Side-chain replacements in an antibody Fv against a DUF960 family protein

The target was a DUF960 family protein from Enterococcus hirae.

Target sequence (residues cited without a prefix): MYLISKQIKTKLSMELIDTLWQFYQEGYPDCKEKDAYQLFMIQRSNIIMWQEVSESKKIVRCDSMTENDMEVWIIFDDKNYTMMFPENY

Starting Fv (heavy chain H:, light chain L:, each numbered sequentially): VH: EVKLVESGGGLVQPGGSLRLACATSGFKRGPIYTSWVRQPPGKALEWLGFISDSKSGDTTEYSASVKGRFTISRDNSQSSLYLQMNTLRAEDSATYYCARGEHGPRGRFQYWGQGTLVTVSA VL: DIVMTQSPSSLAVSAGEKVTMNCKSSQSSEDSELLRALLAWYQQKPGQSPKLLIYWGSRRASGVPDRFTGSGSGTDFALTISSVQAEDLAVYYCKQDLSGATFGGGTKLEIK

Structure prediction before any mutation:
């Protein structure tokens, strides 16, 4: 299942949330493997997505409408893909 | 309380081997990547490599300077990490640290041990 | 491999003065947003382990005083201490995590 922490739902617009899921689904242009842990840095004009075991990274230019940089994770555990802030973990 | 403690440093001859340990406690589960970093006396910090958590398969990556000679591993309890150093050289003389972050990713070293000194000399 | 070049290698200032130290990456400008997201600064006081000061190029770590400011874009980054205090005597390192991990050579700060 695809899950969202309460804090993500409260702090991010549904448009931004949908964008993060879309970037997740698209994966990386240079790697077909997805680590269980996907990291996002959301900046005003950019969203950066990366993983650290099957090392890959991408940046997408978009207006996130954020005022401050935010870190978001998508974590897969056997059953669920959960979008969360690091402190939610 | 988050804690890292290195041990196993000492004096070793060139060509010898040494195994360092990093005892870890107080960390949350999750993407818990731990790195080894060294610092020769009076010189800059140098990252050596990392090990991922058990959920990620204990995957390792090494800097070019030590790849093939050093091996990072984890014990069954996952409370200790090791740095096996083989074919040691004088330039491997340094204080060795283990380091990691509170929130997972390998690149944010919020926690460091106190270091353990390795001296390689004839 | 990415090389991180810090300057100056050392400097000495009086307490209360403002200092700026620099960190430059050999990575091309095409990766500059990723580099900033994966750039950190560490403080190492004499005889101590390093301490994280700044991550994401500009975000202060927990417990780091407001006088420490990280800045920069492209391949050029800076750490500024707005009013240096005696306890700021240390070597300061930048580090990148874009490709593996690489520390700079360090900048030694002394207080007159």

All structures and binding outcomes described here were computed, not measured.

1. H:P105S+L:L34F was predicted to strengthen binding and became the running best. Leucine at L:34 had rested against target residues I48 and K57; phenylalanine also reached K58 and I59, plausibly because its ring covered more nonpolar surface. H:P105 had packed against L39, which serine only grazed. The contribution of each replacement was not separated here.

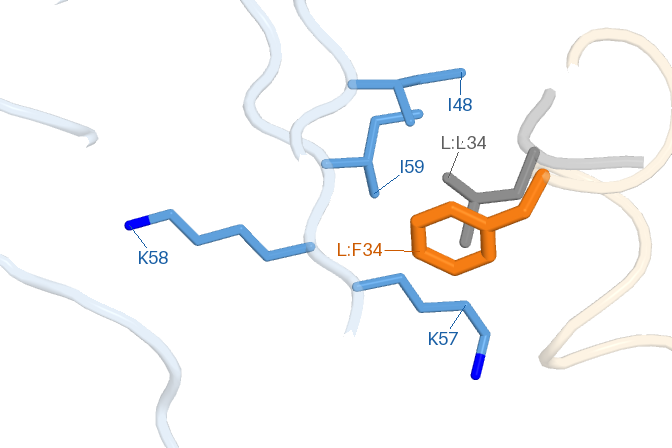
L:L34F beside I48, K57, K58 and I59, with the old side chain gray, the new one orange and target residues blue. The close-ups each come from a single predicted structure, whose polar contacts are dashed; the description keeps to bonds found in a majority of the models.

2. H:G104T ranked better and was carried forward. Glycine had lightly touched L39, E71, W73 and P86, whereas threonine only brushed W73, so its contacts did not explain the gain. A stiffer loop may have helped, as may the loss of a like-charge approach between H:E61 and E55.

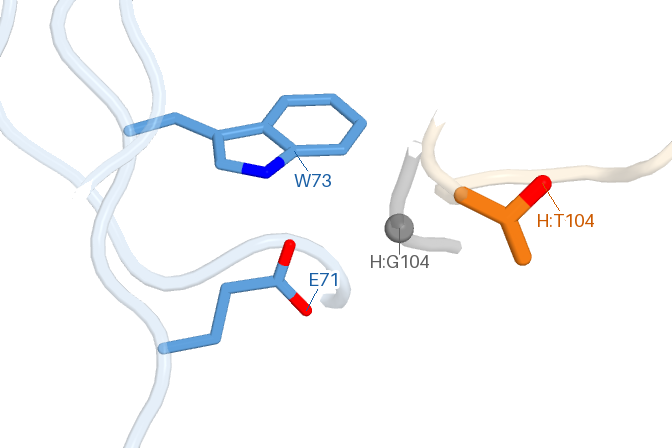
H:G104T with target residues E71 and W73.

3. H:R106S+L:E33P+L:F34Y was a far poorer predicted binder and was discarded. Serine at H:106 kept a backbone hydrogen bond to E52 but lost arginine's other contacts there and its salt bridge to E55. Proline at L:33 removed the salt bridge to R61, and tyrosine at L:34 exchanged K58 for W50. Losing the charge pairs probably contributed.

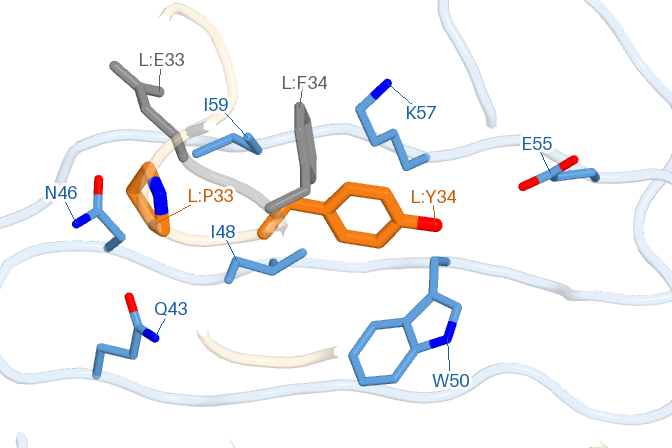
L:F34Y+L:E33P near target residues I48, W50, K57 and I59.

4. H:R29I+L:L98E ranked far worse, leaving the running best unchanged. H:R29 had lain against Y89 and L:L98 against K57. Although glutamate might in principle pair with that lysine, the mutant could not be placed reliably on the target, and the cause remained unclear.

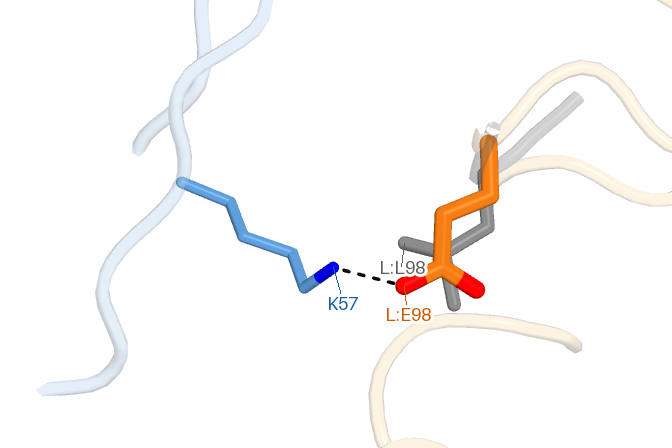
L:L98E beside target residue K57.

5. For H:Y33V+H:R106G, predicted affinity was much lower, and neither replacement was kept. Tyrosine and valine at H:33 both made only marginal contact. Glycine at H:106 retained a backbone hydrogen bond to E52 but had no side chain to pack there or pair with E55, which suggested that this acidic loop favored arginine.

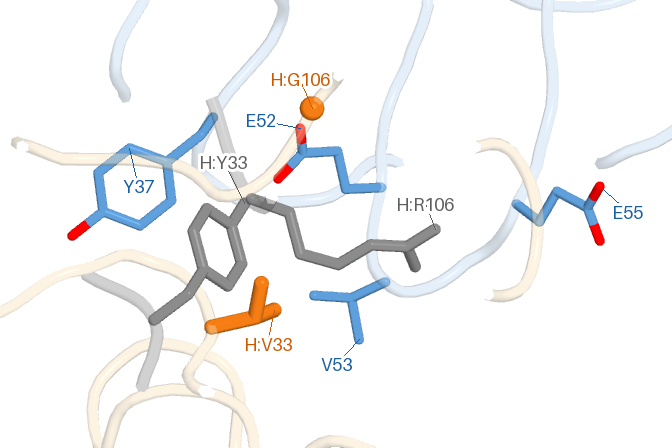
H:R106G+H:Y33V with target residues Y37, E52, V53 and E55.

6. H:H103Y+H:T104Y+L:R36Q was predicted to be strongly deleterious and was dropped. In the running best, H:H103 packed against P86, H:T104 brushed W73 and L:R36 formed a salt bridge with D69. No dependable model of the mutant complex emerged, so crowding by the tyrosines and loss of the charge pair remained conjectures.

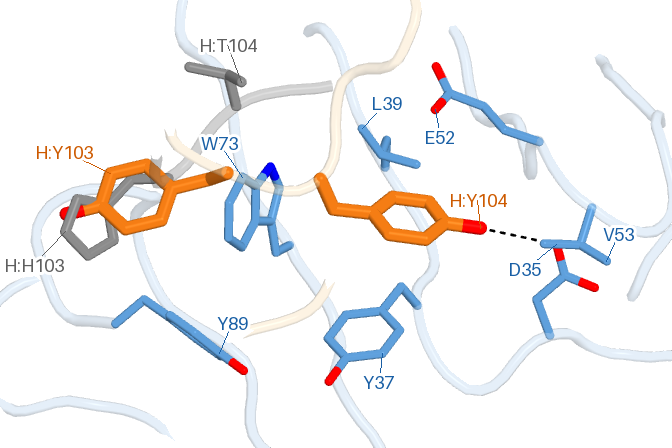
H:H103Y+H:T104Y among target residues Y37, L39, W73 and Y89.

7. H:Y33N+H:H103V+H:T104W was predicted to weaken binding greatly and was not retained. Contact at H:33 stayed marginal, and H:103 shifted from P86 to W73. Tryptophan at H:104 reached Y37, L39 and E52, but H:D53 lost its hydrogen bond and packing with Y37. The bulky ring may have gained its contacts at the expense of a more valuable one.

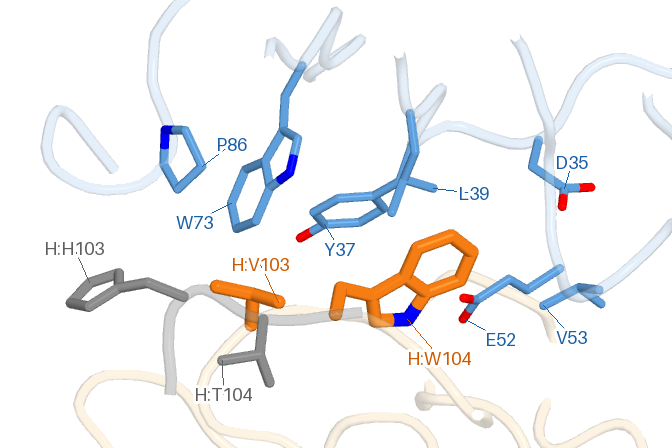
H:H103V+H:T104W with target residues Y37, L39, E52, W73 and P86.

8. H:D53T+L:G100N ranked far worse and was set aside. H:D53 had hydrogen-bonded to Y37, and the backbone of L:G100 to E55. The mutant's binding geometry was uncertain, but a carboxylate suits a tyrosine hydroxyl and glycine permits unusual backbone angles, so either loss could have mattered.

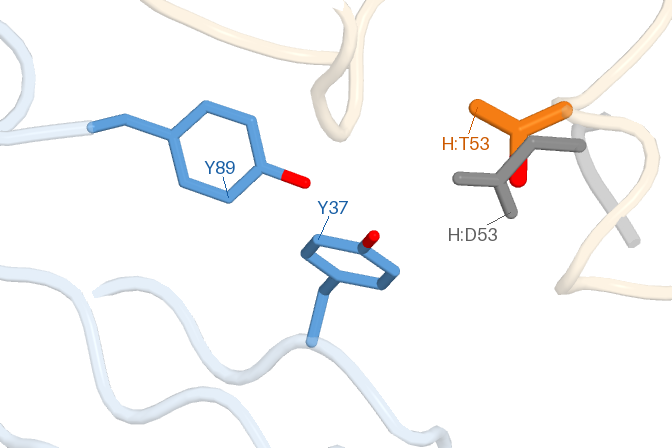
H:D53T with target residues Y37 and Y89.

9. With H:D53G+H:R106E, predicted affinity was far lower, and the running best stood. One replacement removed the side chain bonded to Y37; the other reversed the charge facing E52 and E55. Repulsion was a reasonable inference, although no reliable structure supported it.

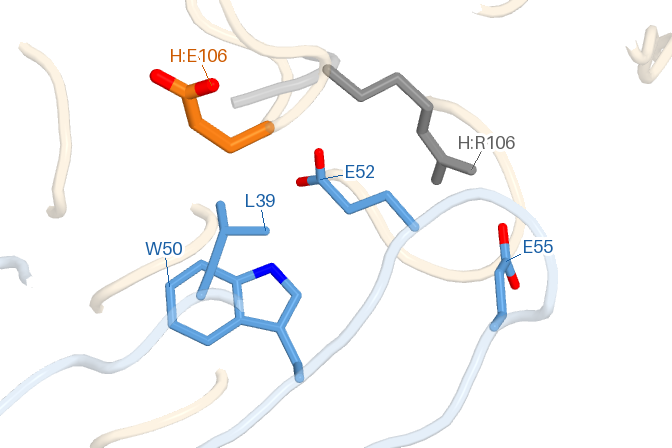
H:R106E, overlaid on the earlier design's pose, with target residues L39, W50, E52 and E55.

10. H:K55L+L:L38F was a better predicted binder and became the running best. Leucine at H:55 kept lysine's packing against A36 and Y37 and added D77. Phenylalanine at L:38 still met W50, now as one aromatic side chain against another. Elsewhere, H:R106 gained packing with E55 and L:W56 with D69. Closer nonpolar fit at either replaced site could have been responsible.

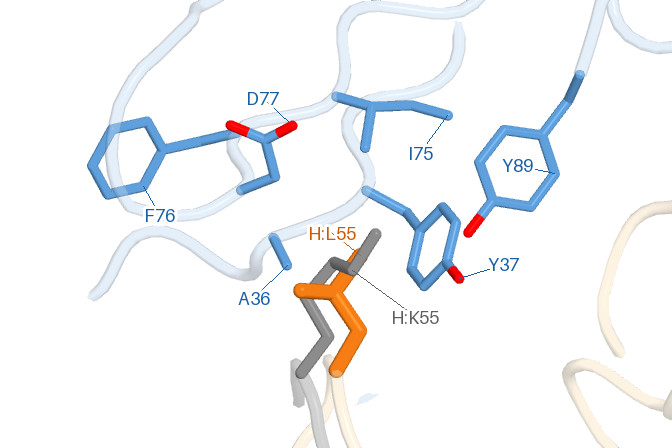
H:K55L near target residues A36, Y37 and D77.

11. H:H103F+L:S99L was predicted to weaken binding and was rejected. Histidine at H:103 had hydrogen-bonded to the backbone of P86; phenylalanine packed against P86 and E87 but could not supply that bond, perhaps a poor exchange. L:99 only skimmed E55 in either form, while H:R106 lost its packing there.

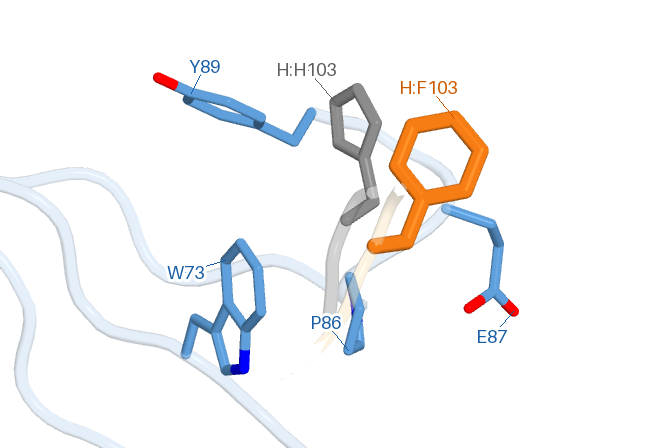
H:H103F with target residues W73, P86, E87 and Y89.

12. L:L98M+L:G100D ranked much worse and was not carried forward. Methionine barely reached K57, against which leucine had packed. Glycine at L:100 had grazed E55, but aspartate found no stable partner, possibly because the two acids repelled each other. H:I32 also lost its packing against Y37, W73 and Y89, suggesting a wider shift.

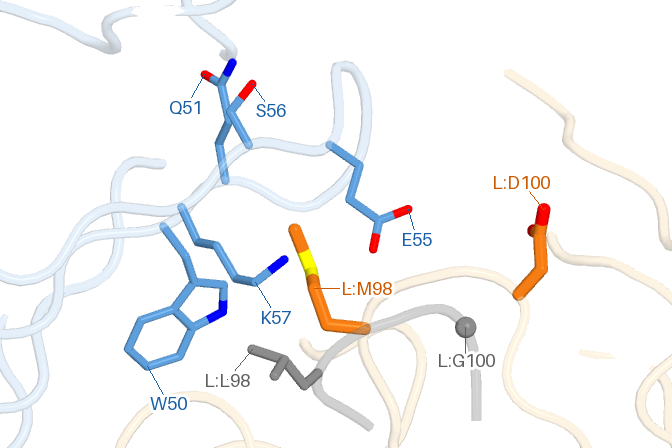
L:L98M+L:G100D near target residues W50, E55 and K57.

13. H:S56N+L:S99R+L:A101I was predicted to be beneficial, and all three replacements entered the running best. Asparagine at H:56 packed against Y37 and V53, which the shorter serine had only brushed. L:F38 gained contact with I48, and the L:G100 backbone bonded to E55. These gains may have outweighed the like-charge approach of L:R99 to K57. L:I101 made no lasting target contact.

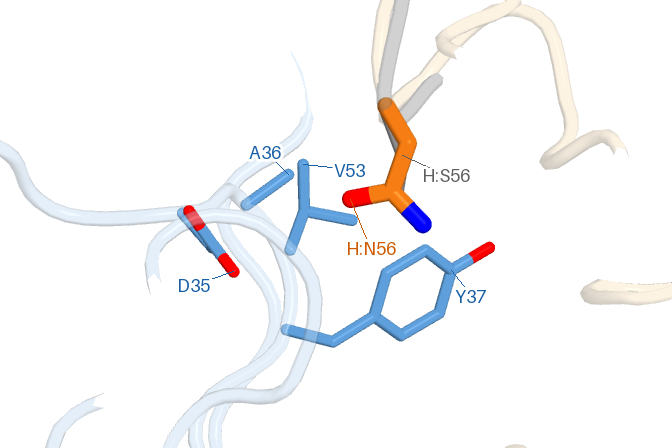
H:S56N with target residues D35, A36, Y37 and V53.

14. H:D53P+H:R106W+L:F34W was a much poorer predicted binder and was discarded. It altered the partners of Y37, the E52/E55 loop and the I48/I59 patch all at once. The complex could not be modelled with confidence, and the loss could not be assigned to any one replacement.

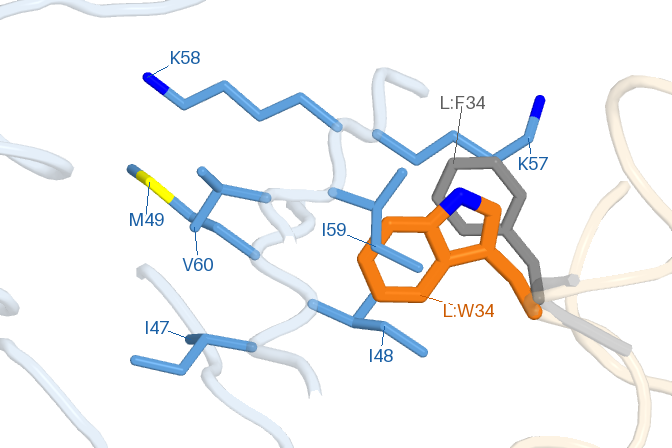
L:F34W, overlaid on the earlier design's pose, near target residues I48, K57, K58 and I59.

15. H:L55Y+L:F34W+L:F38V had far lower predicted affinity, so the running best remained. Tyrosine at H:55 kept D77 but lost A36 and Y37, and tryptophan at L:34 traded K58 for W50. Valine at L:38, presumably too short, no longer reached I48 or W50. The larger rings apparently did not make up for the lost packing.

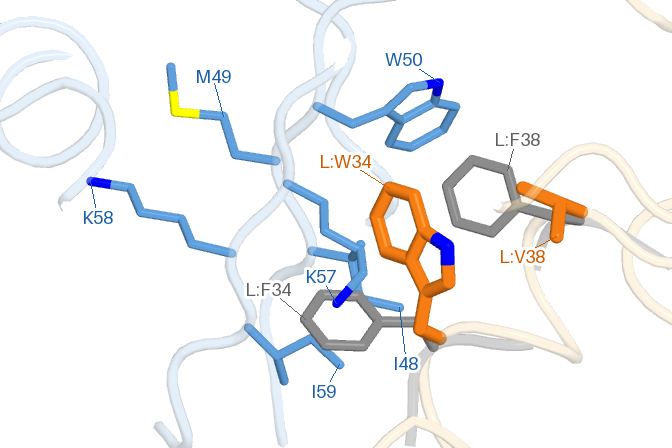
L:F34W+L:F38V near target residues I48, W50, K57, K58 and I59.

16. L:F34L, a return to the starting residue, ranked worse, and phenylalanine was retained. Leucine still met I48, K57 and I59 but not K58, and the salt bridge from L:D31 to K57 disappeared. This single replacement isolated a benefit of phenylalanine, which perhaps both covered the patch and positioned its own loop.

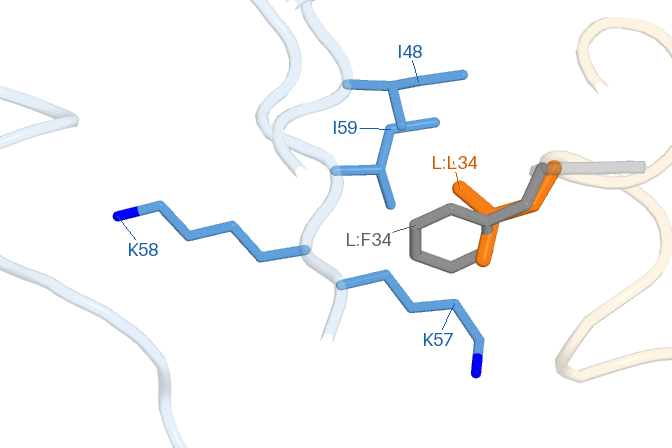
L:F34L with target residues I48, K57, K58 and I59.

17. H:R29Q was predicted to be neutral and was not adopted. Glutamine packed against Y89, which arginine only grazed in the running best. Neither that added contact nor the positive charge appeared to matter much.

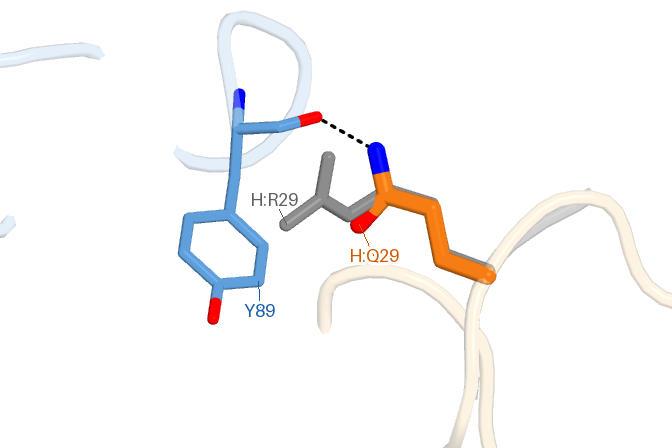
H:R29Q beside target residue Y89.

18. L:E33Y+L:F34Y was predicted to weaken binding sharply and was dropped. Tyrosine at L:33 largely lost glutamate's packing against I59, while tyrosine at L:34 kept phenylalanine's contacts and added a hydrogen bond to the I59 backbone. These changes hardly explained so large a decline; removing an acid from a basic neighborhood or partly burying a hydroxyl may have contributed.

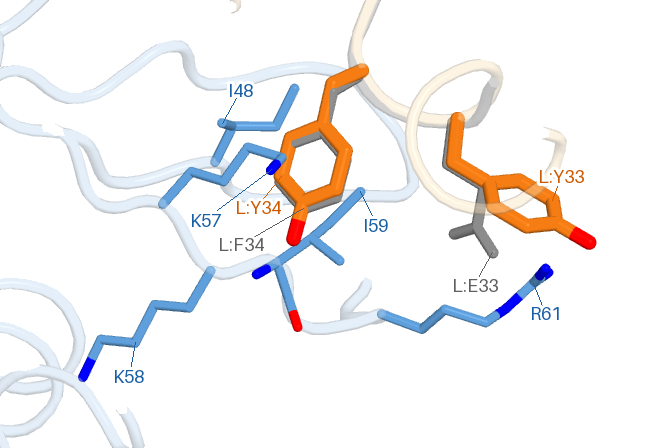
L:F34Y+L:E33Y with target residues I48, K57, K58, I59 and R61.

The best design overall was mutant 13, a far better predicted binder than the starting Fv, with a confidently modelled interface. It carried H:K55L+H:S56N+H:G104T+H:P105S and L:L34F+L:L38F+L:S99R+L:A101I.

Final Fv: VH: EVKLVESGGGLVQPGGSLRLACATSGFKRGPIYTSWVRQPPGKALEWLGFISDSLNGDTTEYSASVKGRFTISRDNSQSSLYLQMNTLRAEDSATYYCARGEHTSRGRFQYWGQGTLVTVSA VL: DIVMTQSPSSLAVSAGEKVTMNCKSSQSSEDSEFLRAFLAWYQQKPGQSPKLLIYWGSRRASGVPDRFTGSGSGTDFALTISSVQAEDLAVYYCKQDLRGITFGGGTKLEIK

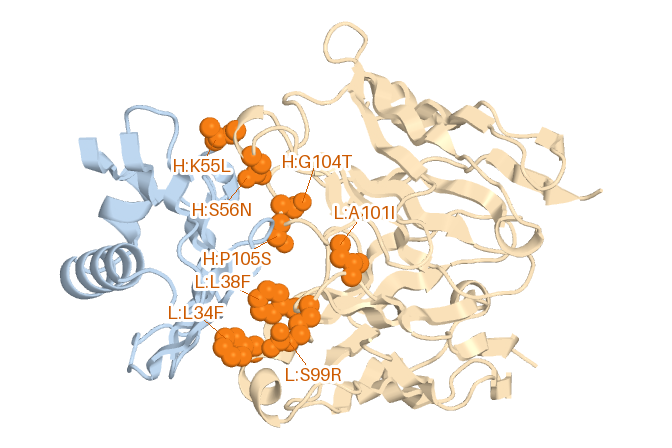
The final complex, with the target pale blue, the binder pale orange and side chains that differ from the start as orange spheres.

Against the target's strands around I48, W50 and K57 to I59, the predictions favored nonpolar rings: phenylalanine at L:34, the best-supported choice, and at L:38, with leucine at L:98 against K57. Around Y37 they favored a mixture of hydrogen bonding from H:D53 and packing from medium-sized side chains at H:32, H:55 and H:56. The acidic loop bearing E52 and E55 appeared best matched by arginine at H:106 and glycine at L:100. Further charge pairs joined H:R108 to E71, L:R36 to D69 and L:D31 to K57. Threonine was preferred to glycine at H:104, next to a hydrogen-bonding histidine at H:103.

The predictions disfavored mutants that replaced H:D53, H:R106 or L:E33, put large aromatics at H:104 or acids at L:98 or L:100, shortened L:38 to valine, or carried tyrosine or tryptophan at L:34. Each of these changes came with other replacements, so they are best treated as risks to avoid whose individual costs remain unknown.